Fitting a minibinder to a DUF4178 domain

The binder in this study covered a stretch of beta sheet and its neighbouring loops on a DUF4178 domain-containing protein from Desulfobacterales. The strands displayed aromatic and aliphatic side chains beside a short run of glycines, and acidic residues bordered the patch. The binder, 63 residues long, met this surface with its first helix and second strand.

Target sequence: MGWREFFGIRKKDRRQDVGTPAKGPAAQVTDLTLSDIKVGYLLDHDMKTWEVTAYHYYDWGDGGNLTHEWQLNSADDTLYLEKTSDDETEWSVSRPIPFKRLGAGVRNHILEKEDPPDEIEFEDRIYHLNEFGGGKFFKDGKGPGREFLVWDYEDESGECFLSIQQWDEEDFEASVGHWVEAYQFTNILPRM

Starting binder: MVRRSRDFGSEFFEFDDFEDMRRRFRRLRKDFFRARRNGNAFEIFPFRPRNGSMYLFYRLLPR

Modelled complex:
Amino acid sequence: MGWREFFGIRKKDRRQDVGTPAKGPAAQVTDLTLSDIKVGYLLDHDMKTWEVTAYHYYDWGDGGNLTHEWQLNSADDTLYLEKTSDDETEWSVSRPIPFKRLGAGVRNHILEKEDPPDEIEFEDRIYHLNEFGGGKFFKDGKGPGREFLVWDYEDESGECFLSIQQWDEEDFEASVGHWVEAYQFTNILPRM
Amino acid sequence: MVRRSRDFGSEFFEFDDFEDMRRRFRRLRKDFFRARRNGNAFEIFPFRPRNGSMYLFYRLLPR
């Protein structure tokens, strides 16, 4: 629920499919939507060309509620594109951050109080704890899955999020991200 | 409210209070890592149903 709700909250009026029409001799191959990307594909986003270099998924429980995650690499950057399809397909991008950048108080709060604080300030944004839960992570889309716990935060706008994962008693990871629309990814090219 | 039908060797909790669910999750987190130290698997699956209620359940998995 926590990770799913954080990534599954619908941006009901934001999804538009008009930005990436299929065309040309690869029309049947380029009937590809963002959902069809695979390792080795290329796509444009944010004025850069990215290669899909890895695929993973998260399983949030008994409903077949999955979050698909693609690692994207450009010449100078790495980005994680995620898709959750609860009632509607939603997309986000995120970047890992060193957990210690959240401050020693966050780690100590988890270890002493059994969860992180209600609010976290990071890079001039205040994030409020919105959801929490557990899931399984399937590296390369293969099992067995690795279990983890998660706390999801969102800023006041609801557009930006911060996530804390705990993979073992002292194994913490964090990430920050924001919601995106599929039309912001163009020129999808397979490498088959 | 603490347990719902269809649990298959699991505990299933329905919460109408975020802080109550959060308190339970803190306890489940401790139990999760204790089970892991003892070589047991343990799944935790919170989710939000359509009406805004939250559910938290877990299952101790066989080795």
């Amino acid at each position: 629920m926590g990770w799913r709700e954080f990534f599954g909250i619908r941006k009901k009026d934001r999804r538009q499919d008009v930005g990436t029409p299929a065309k040309g001799p690869a029309a049947q191959v380029t009937d590809l939507t963002l959902s069809d990307i695979k390792v080795g594909y290329l796509l444009d986003h944010d004025m850069k060309t990215w290669e899909v270099t890895a695929y993973h998924y998260y399983d949030w429980g008994d409903g077949g509620n999955l979050t698909h995650e693609w690692q994207l690499n450009s010449a100078d950057d790495t980005l994680y594109l995620e898709k959750t399809s609860d009632d509607e397909t939603e997309w986000s991008v995120s970047r890992p951050i060193p957990f210690k950048r959240l401050g020693a108080g966050v780690r100590n709060h988890i270890l002493e109080k059994e969860d992180p604080p209600d609010e976290i300030e990071f890079e001039d944004r205040i994030y409020h704890l919105n959801e929490f839960g557990g899931g399984k992570f399937f590296k390369d889309g293969k099992g067995p899955g690795r279990e983890f716990l998660v706390w999801d935060y969102e800023d006041e706008s609801g557009e930006c999020f911060l996530s804390i994962q705990q993979w073992d008693e002292e194994d913490f990871e964090a990430s920050v991200g924001h919601w995106v629309e599929a039309y912001q990814f163009t020129n999808i090219l397979p490498r088959m | 409210m603490v347990r719902r039908s269809r649990d298959f060797g699991s505990e299933f909790f329905e919460f109408d209070d975020f802080e109550d669910m959060r308190r339970r999750f803190r306890r489940l987190r401790k139990d999760f890592f204790r089970a892991r130290r003892n070589g047991n698997a343990f799944e935790i699956f919170p989710f939000r149903p359509r009406n805004g209620s939250m559910y938290l359940f877990y299952r101790l998995l066989p080795r």

All structures and effects on binding described here were computed, and none was measured. Each candidate was made from the best design so far, the parent sequence, and its mutations were carried forward only if it improved on that parent.

The first candidate, R26P with F45L, was predicted to be severely damaging. Binder R26 had formed a salt bridge with target D115, while F45 had rested against target W60 and G61. The mutant could not be placed reliably on the target. Proline removes the charge and tends to disrupt a helix, which made it the likelier culprit.

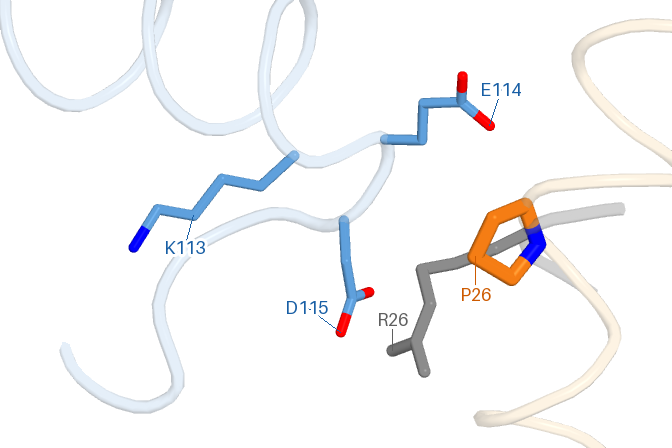
R26P near target K113, E114 and D115, with the old side chain in gray, the new one in orange and target residues in blue. Throughout, dashed lines are the polar contacts of just the one model drawn; a bond that most other predictions lack is treated as absent in the text.

R29I with F45L was predicted to be tolerated, leaving the design about level with its parent. Isoleucine preserved the arginine's packing against target E114, L149 and W151, but lost its salt bridge to E114 and hydrogen bond to Q166. Binder L45 made no lasting contact. Much of R29's contribution may therefore have come from its hydrocarbon stem.

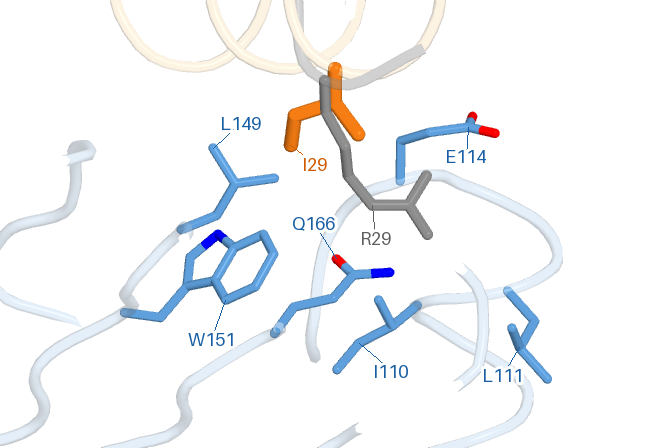
R29I among target E114, L149, W151 and Q166.

Pairing R26Y with I44Y was predicted to be very damaging, and no dependable binding arrangement emerged. Tyrosine could not replace the salt bridge to target D115. Binder I44 had only grazed target G134, G135 and L149, and a large ring may have fitted poorly so near the target backbone.

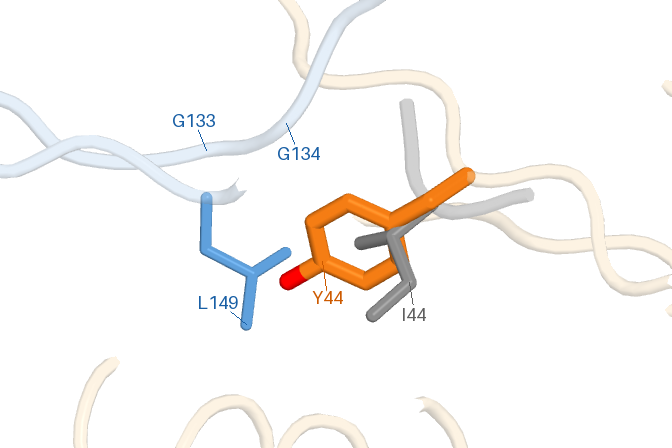
I44Y beside target G133, G134 and L149.

R36Q, I44L and F45Y together were predicted to be tolerated, with no net gain. Glutamine gave up a hydrogen bond to the backbone of target W167. Meanwhile, binder L44 settled against target L149, and Y45 added G135 to the existing W60 and G61 contacts. Gains on the strand may have offset the loss on the helix.

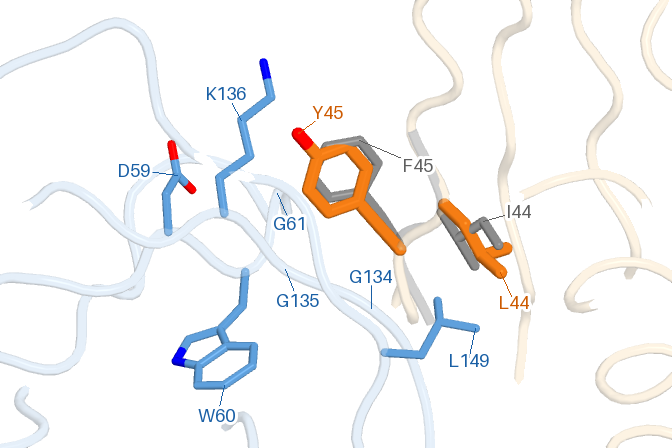
F45Y and I44L with target W60, G61, G135 and L149.

For F32N with F45N, the predicted effect was severely damaging. Binder F32 had lain against target E147 and L149, and F45 against W60 and G61. Two small polar amides probably covered these surfaces poorly, although there was no trustworthy complex to inspect.

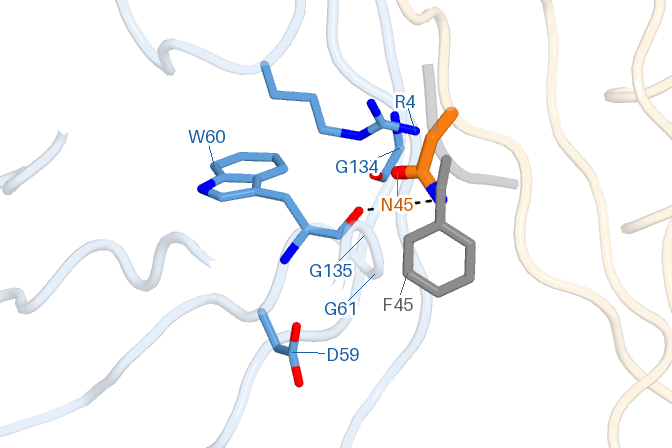
F45N near target W60, G61 and G135.

M21I, R22Y and R48H were predicted to be highly damaging as a set, leaving the binder's position uncertain. M21 had touched target F132, and R48 target M1. Binder R22 had formed salt bridges with target D115 and D118 and a hydrogen bond to the P116 backbone. Losing that charged network was a plausible cause, though it was not tested alone.

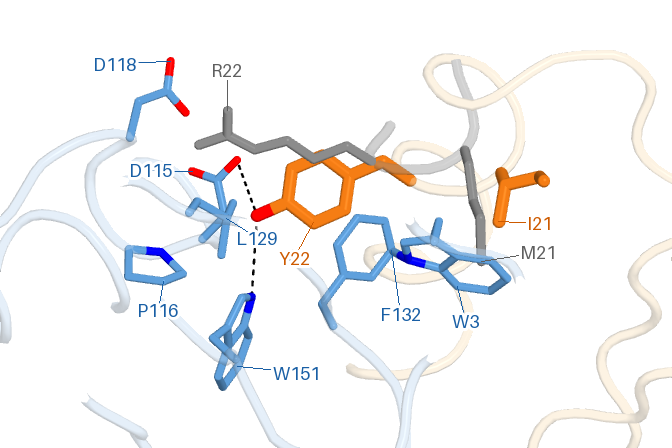
R22Y and M21I near target D115, P116, D118 and F132.

The candidate carrying R26M, F33Y and F57I was also predicted to be very damaging, with no convincing placement. Methionine removed the charge facing target D115, and tyrosine added a hydroxyl where F33 had nestled among target L149, Q166, D168 and E169. Binder F57 had only brushed target D62, so the helix mutations seemed the likelier causes.

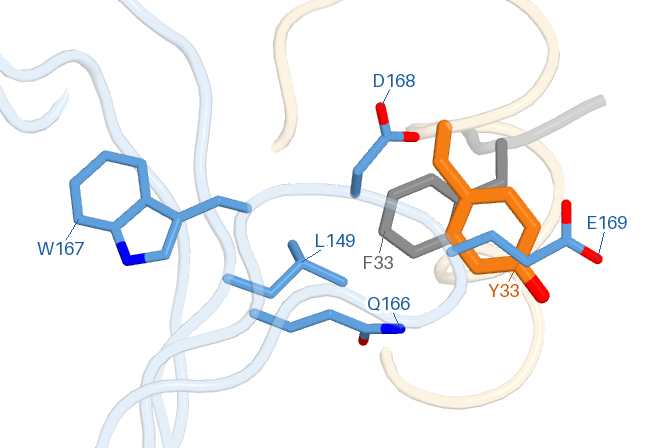
F33Y among target L149, Q166, D168 and E169.

F18W with F45Y was predicted to be advantageous, and this candidate became the parent sequence. Binder F18 had contacted target N130 and F132, whereas tryptophan lay against L129 and F132, a more hydrophobic pairing that plausibly suited its larger ring. Y45 retained the contacts with target W60 and G61. Neither mutation could be given sole credit.

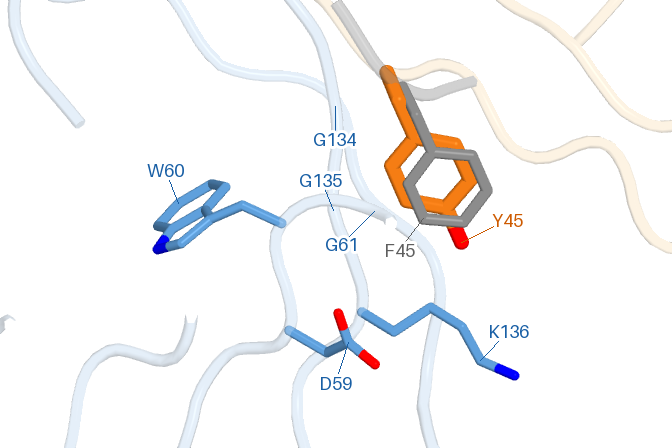
F45Y beside target D59, W60 and G61.

On this new parent, K30E with F32W was predicted to be tolerated but no better. Tryptophan left target E147, kept F148 and L149, and reached Q166, W167 and D168. Glutamate put a negative charge beside target E114, where lysine had rested, and binder R29 lost its salt bridge to that residue. Broader packing and poorer electrostatics may have cancelled out.

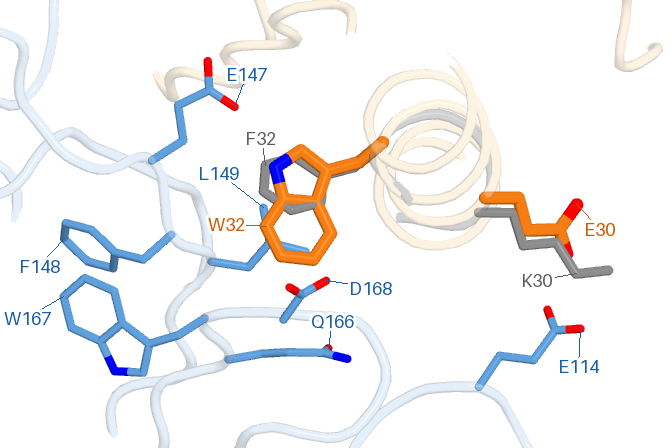
F32W and K30E with target E114, F148, L149 and W167.

Combining F25R, R29K and F32Y was predicted to be severely damaging, and the complex could not be modelled with confidence. Binder F25 had covered target F132, G133, L149 and W151, the hydrophobic centre of the site. Burying a charge there was probably costly, though the changes to its helix neighbours R29 and F32, which also touched L149, may have contributed.

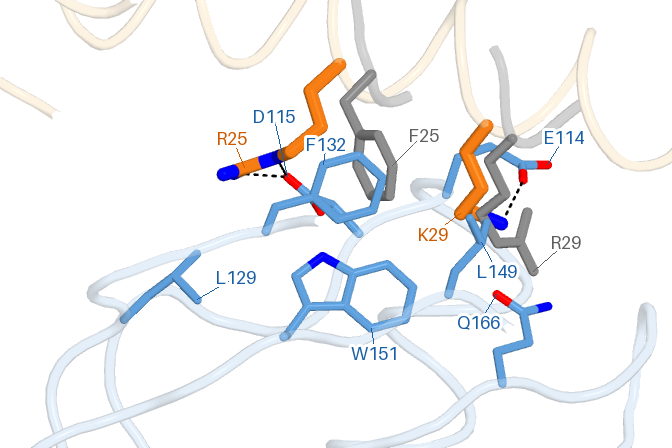
R29K and F25R near target E114, F132, L149 and W151.

F33Y, I44V and R50K were predicted to be highly damaging. Binder Y33 kept its packing partners and even gained a hydrogen bond to the backbone of target Q166. V44 touched target L149 but lost the parent's backbone hydrogen bond with G134, and K50 lost the arginine's salt bridge to target E5 and contact with F7. Those losses may have outweighed the new bond, although the contacts did not clearly explain so large a drop.

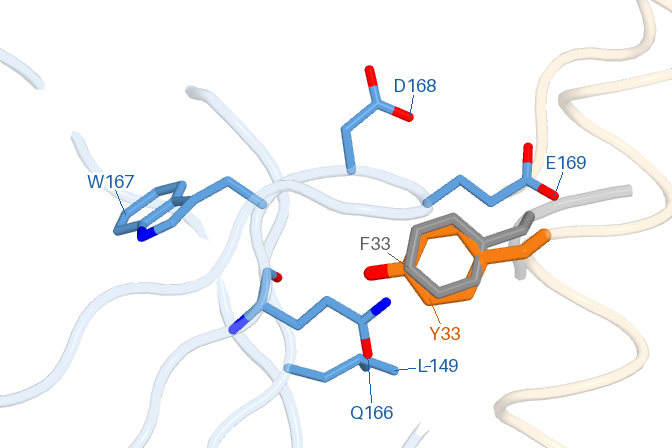
F33Y with target L149, Q166, W167, D168 and E169.

The prediction for K30P with I44S was damaging, though less drastically so. Proline still touched target E114, but serine lost the backbone hydrogen bond with target G134, and the binder shifted. Its R22 no longer bonded to target P116, nor its E43 to target K136. A distorted helix or a loosened strand could have caused the movement.

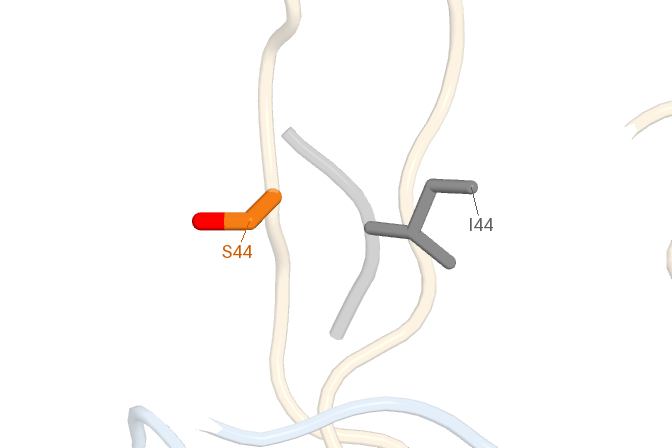
I44S, with the old binder overlaid on the new pose and no target residue near enough to draw.

F32A with R36A was predicted to be tolerated, with little overall change. The alanines gave up F32's packing on target E147, F148 and L149, along with R36's salt bridges to E147 and D168 and hydrogen bond to W167. Binder F42 picked up contacts with E147 and L149, and a positive charge near target R146 disappeared. Both effects may have compensated.

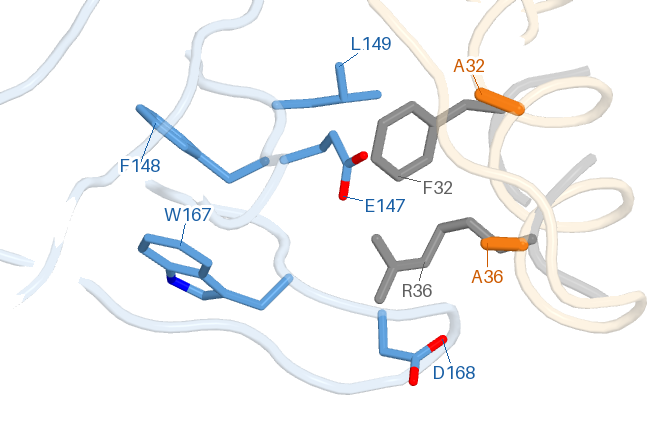
F32A and R36A facing target E147, F148, L149, W167 and D168.

W18F, F32Y and F33R were predicted to be very damaging, yielding no reliable complex. The starting binder had managed with F18, and position 32 had accepted both tryptophan and alanine, so suspicion fell on F33R. Despite the nearby target acids D168 and E169, arginine may have been a poor substitute for a ring against L149.

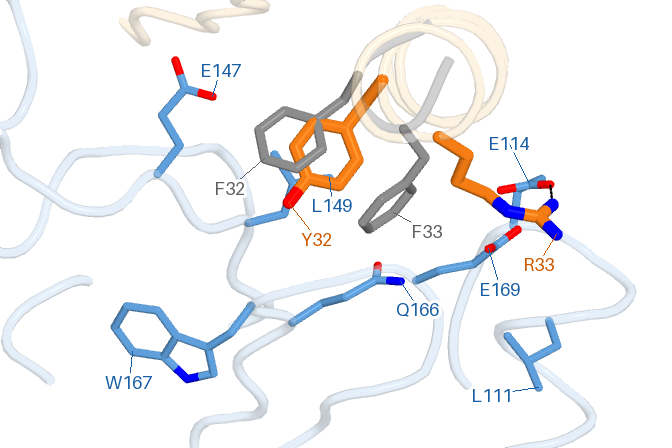
F33R and F32Y near target E147, L149, Q166 and E169.

P49D with F57W was predicted to be advantageous, and both mutations entered the parent sequence. Tryptophan reached target D62, where phenylalanine had made no consistent contact. Binder R59 also gained a salt bridge to D62, and P46 touched target W3. The larger ring may have extended the interface. Position 49 had no steady contact before or after, so its role remained unexplained.

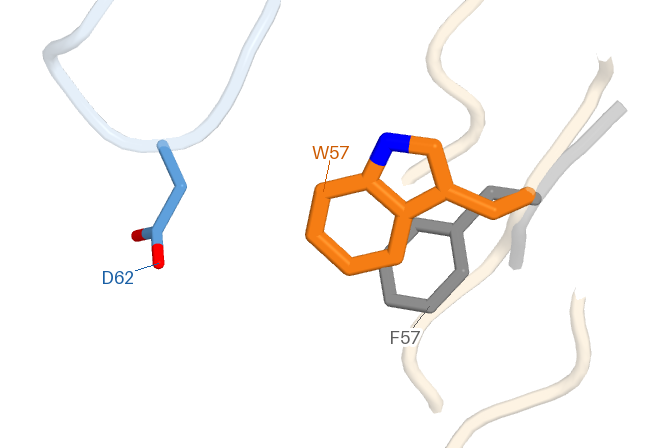
F57W beside target D62.

Next, I44L, P46A and R48T were predicted to be advantageous, giving a new parent sequence. Leucine kept the backbone hydrogen bond with target G134 and added packing against L149. Alanine only skimmed target W3 and G133, where proline had packed, while threonine preserved the contact with target F6. Binder W57 now hydrogen-bonded to the backbone of target G61, although R59 lost its salt bridge. Together the mutations may have seated the strands more comfortably.

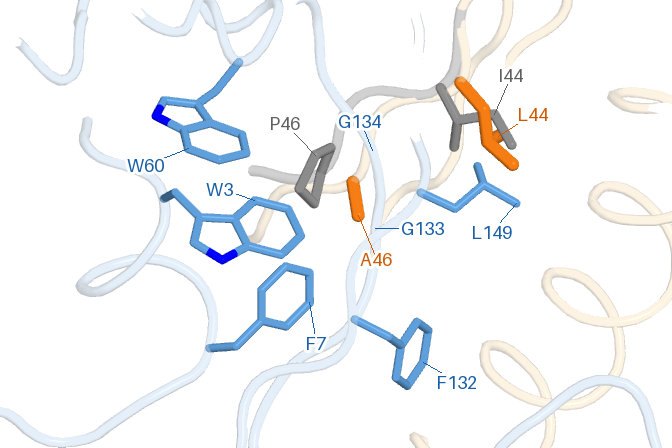
P46A and I44L with target W3, G133, G134 and L149.

The three reversions W18F, Y45F and T48R were predicted to be tolerated, and the parent stayed in place. Binder F18 touched target L129, N130 and F132, F45 kept all of tyrosine's partners, and R48 lost contact with target F6. In this background, having aromatic rings at 18 and 45 seemed to matter more than their exact identity.

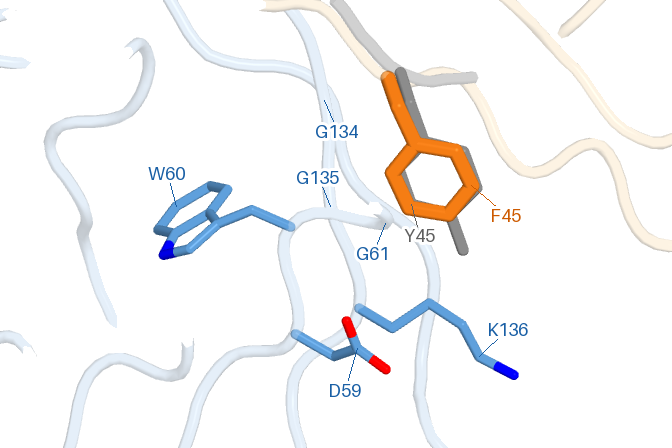
Y45F near target W60, G61 and G135.

L44Y, A46H and W57Q were predicted to be severely damaging. Tyrosine lost both the hydrogen bond with target G134 and the packing on L149, histidine made only glancing contacts, and glutamine lost tryptophan's hold on target G61. Bulkier residues at 44 and 46 may have kept the strand from lying close to the target's glycines.

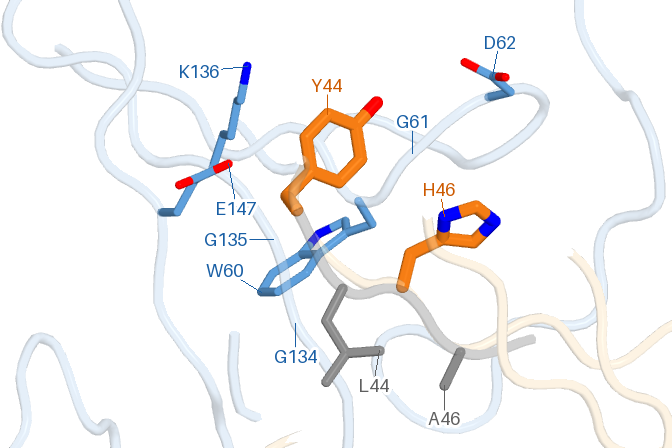
L44Y and A46H near target W60, G134, G135 and E147.

The best design carried F18W, I44L, F45Y, P46A, R48T, P49D and F57W. It was predicted to be far better than the starting binder, with a confidently modelled interface.

Final binder: MVRRSRDFGSEFFEFDDWEDMRRRFRRLRKDFFRARRNGNAFELYAFTDRNGSMYLWYRLLPR

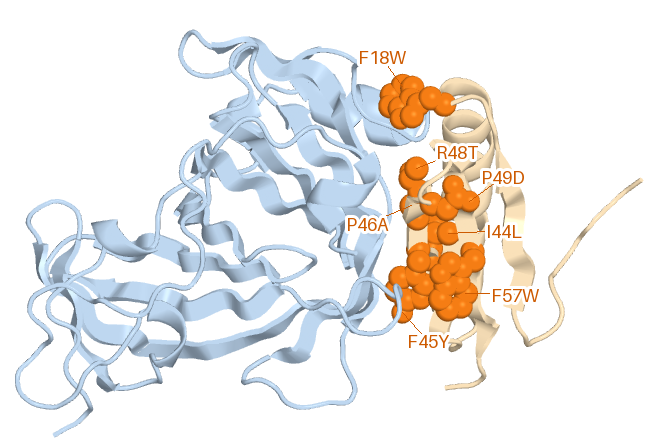
The final complex, with the target in pale blue, the binder in pale orange and side chains that differ from the start as orange spheres.

Overall, the predictions favored a helix with a hydrophobic face and positively charged flanks. An aromatic residue at binder position 18, together with M21, F25 and F33, covered target L129, F132, L149 and W151, while R22 and R26 met the acidic loop around target D115. Position 29 accepted isoleucine in place of arginine, and the side chains at 32 and 36 could be trimmed together.

On the binder's strands, the predictions favored leucine at 44 with its backbone bonded to target G134, phenylalanine or tyrosine at 45 against target W60, a compact residue at 46, and tryptophan at 57 near target G61 and D62. They argued against prolines in the helix, charges at 25 or 33, loss of the arginines at 22 or 26, and tyrosine or serine at 44, although each of these warnings came from candidates carrying more than one mutation.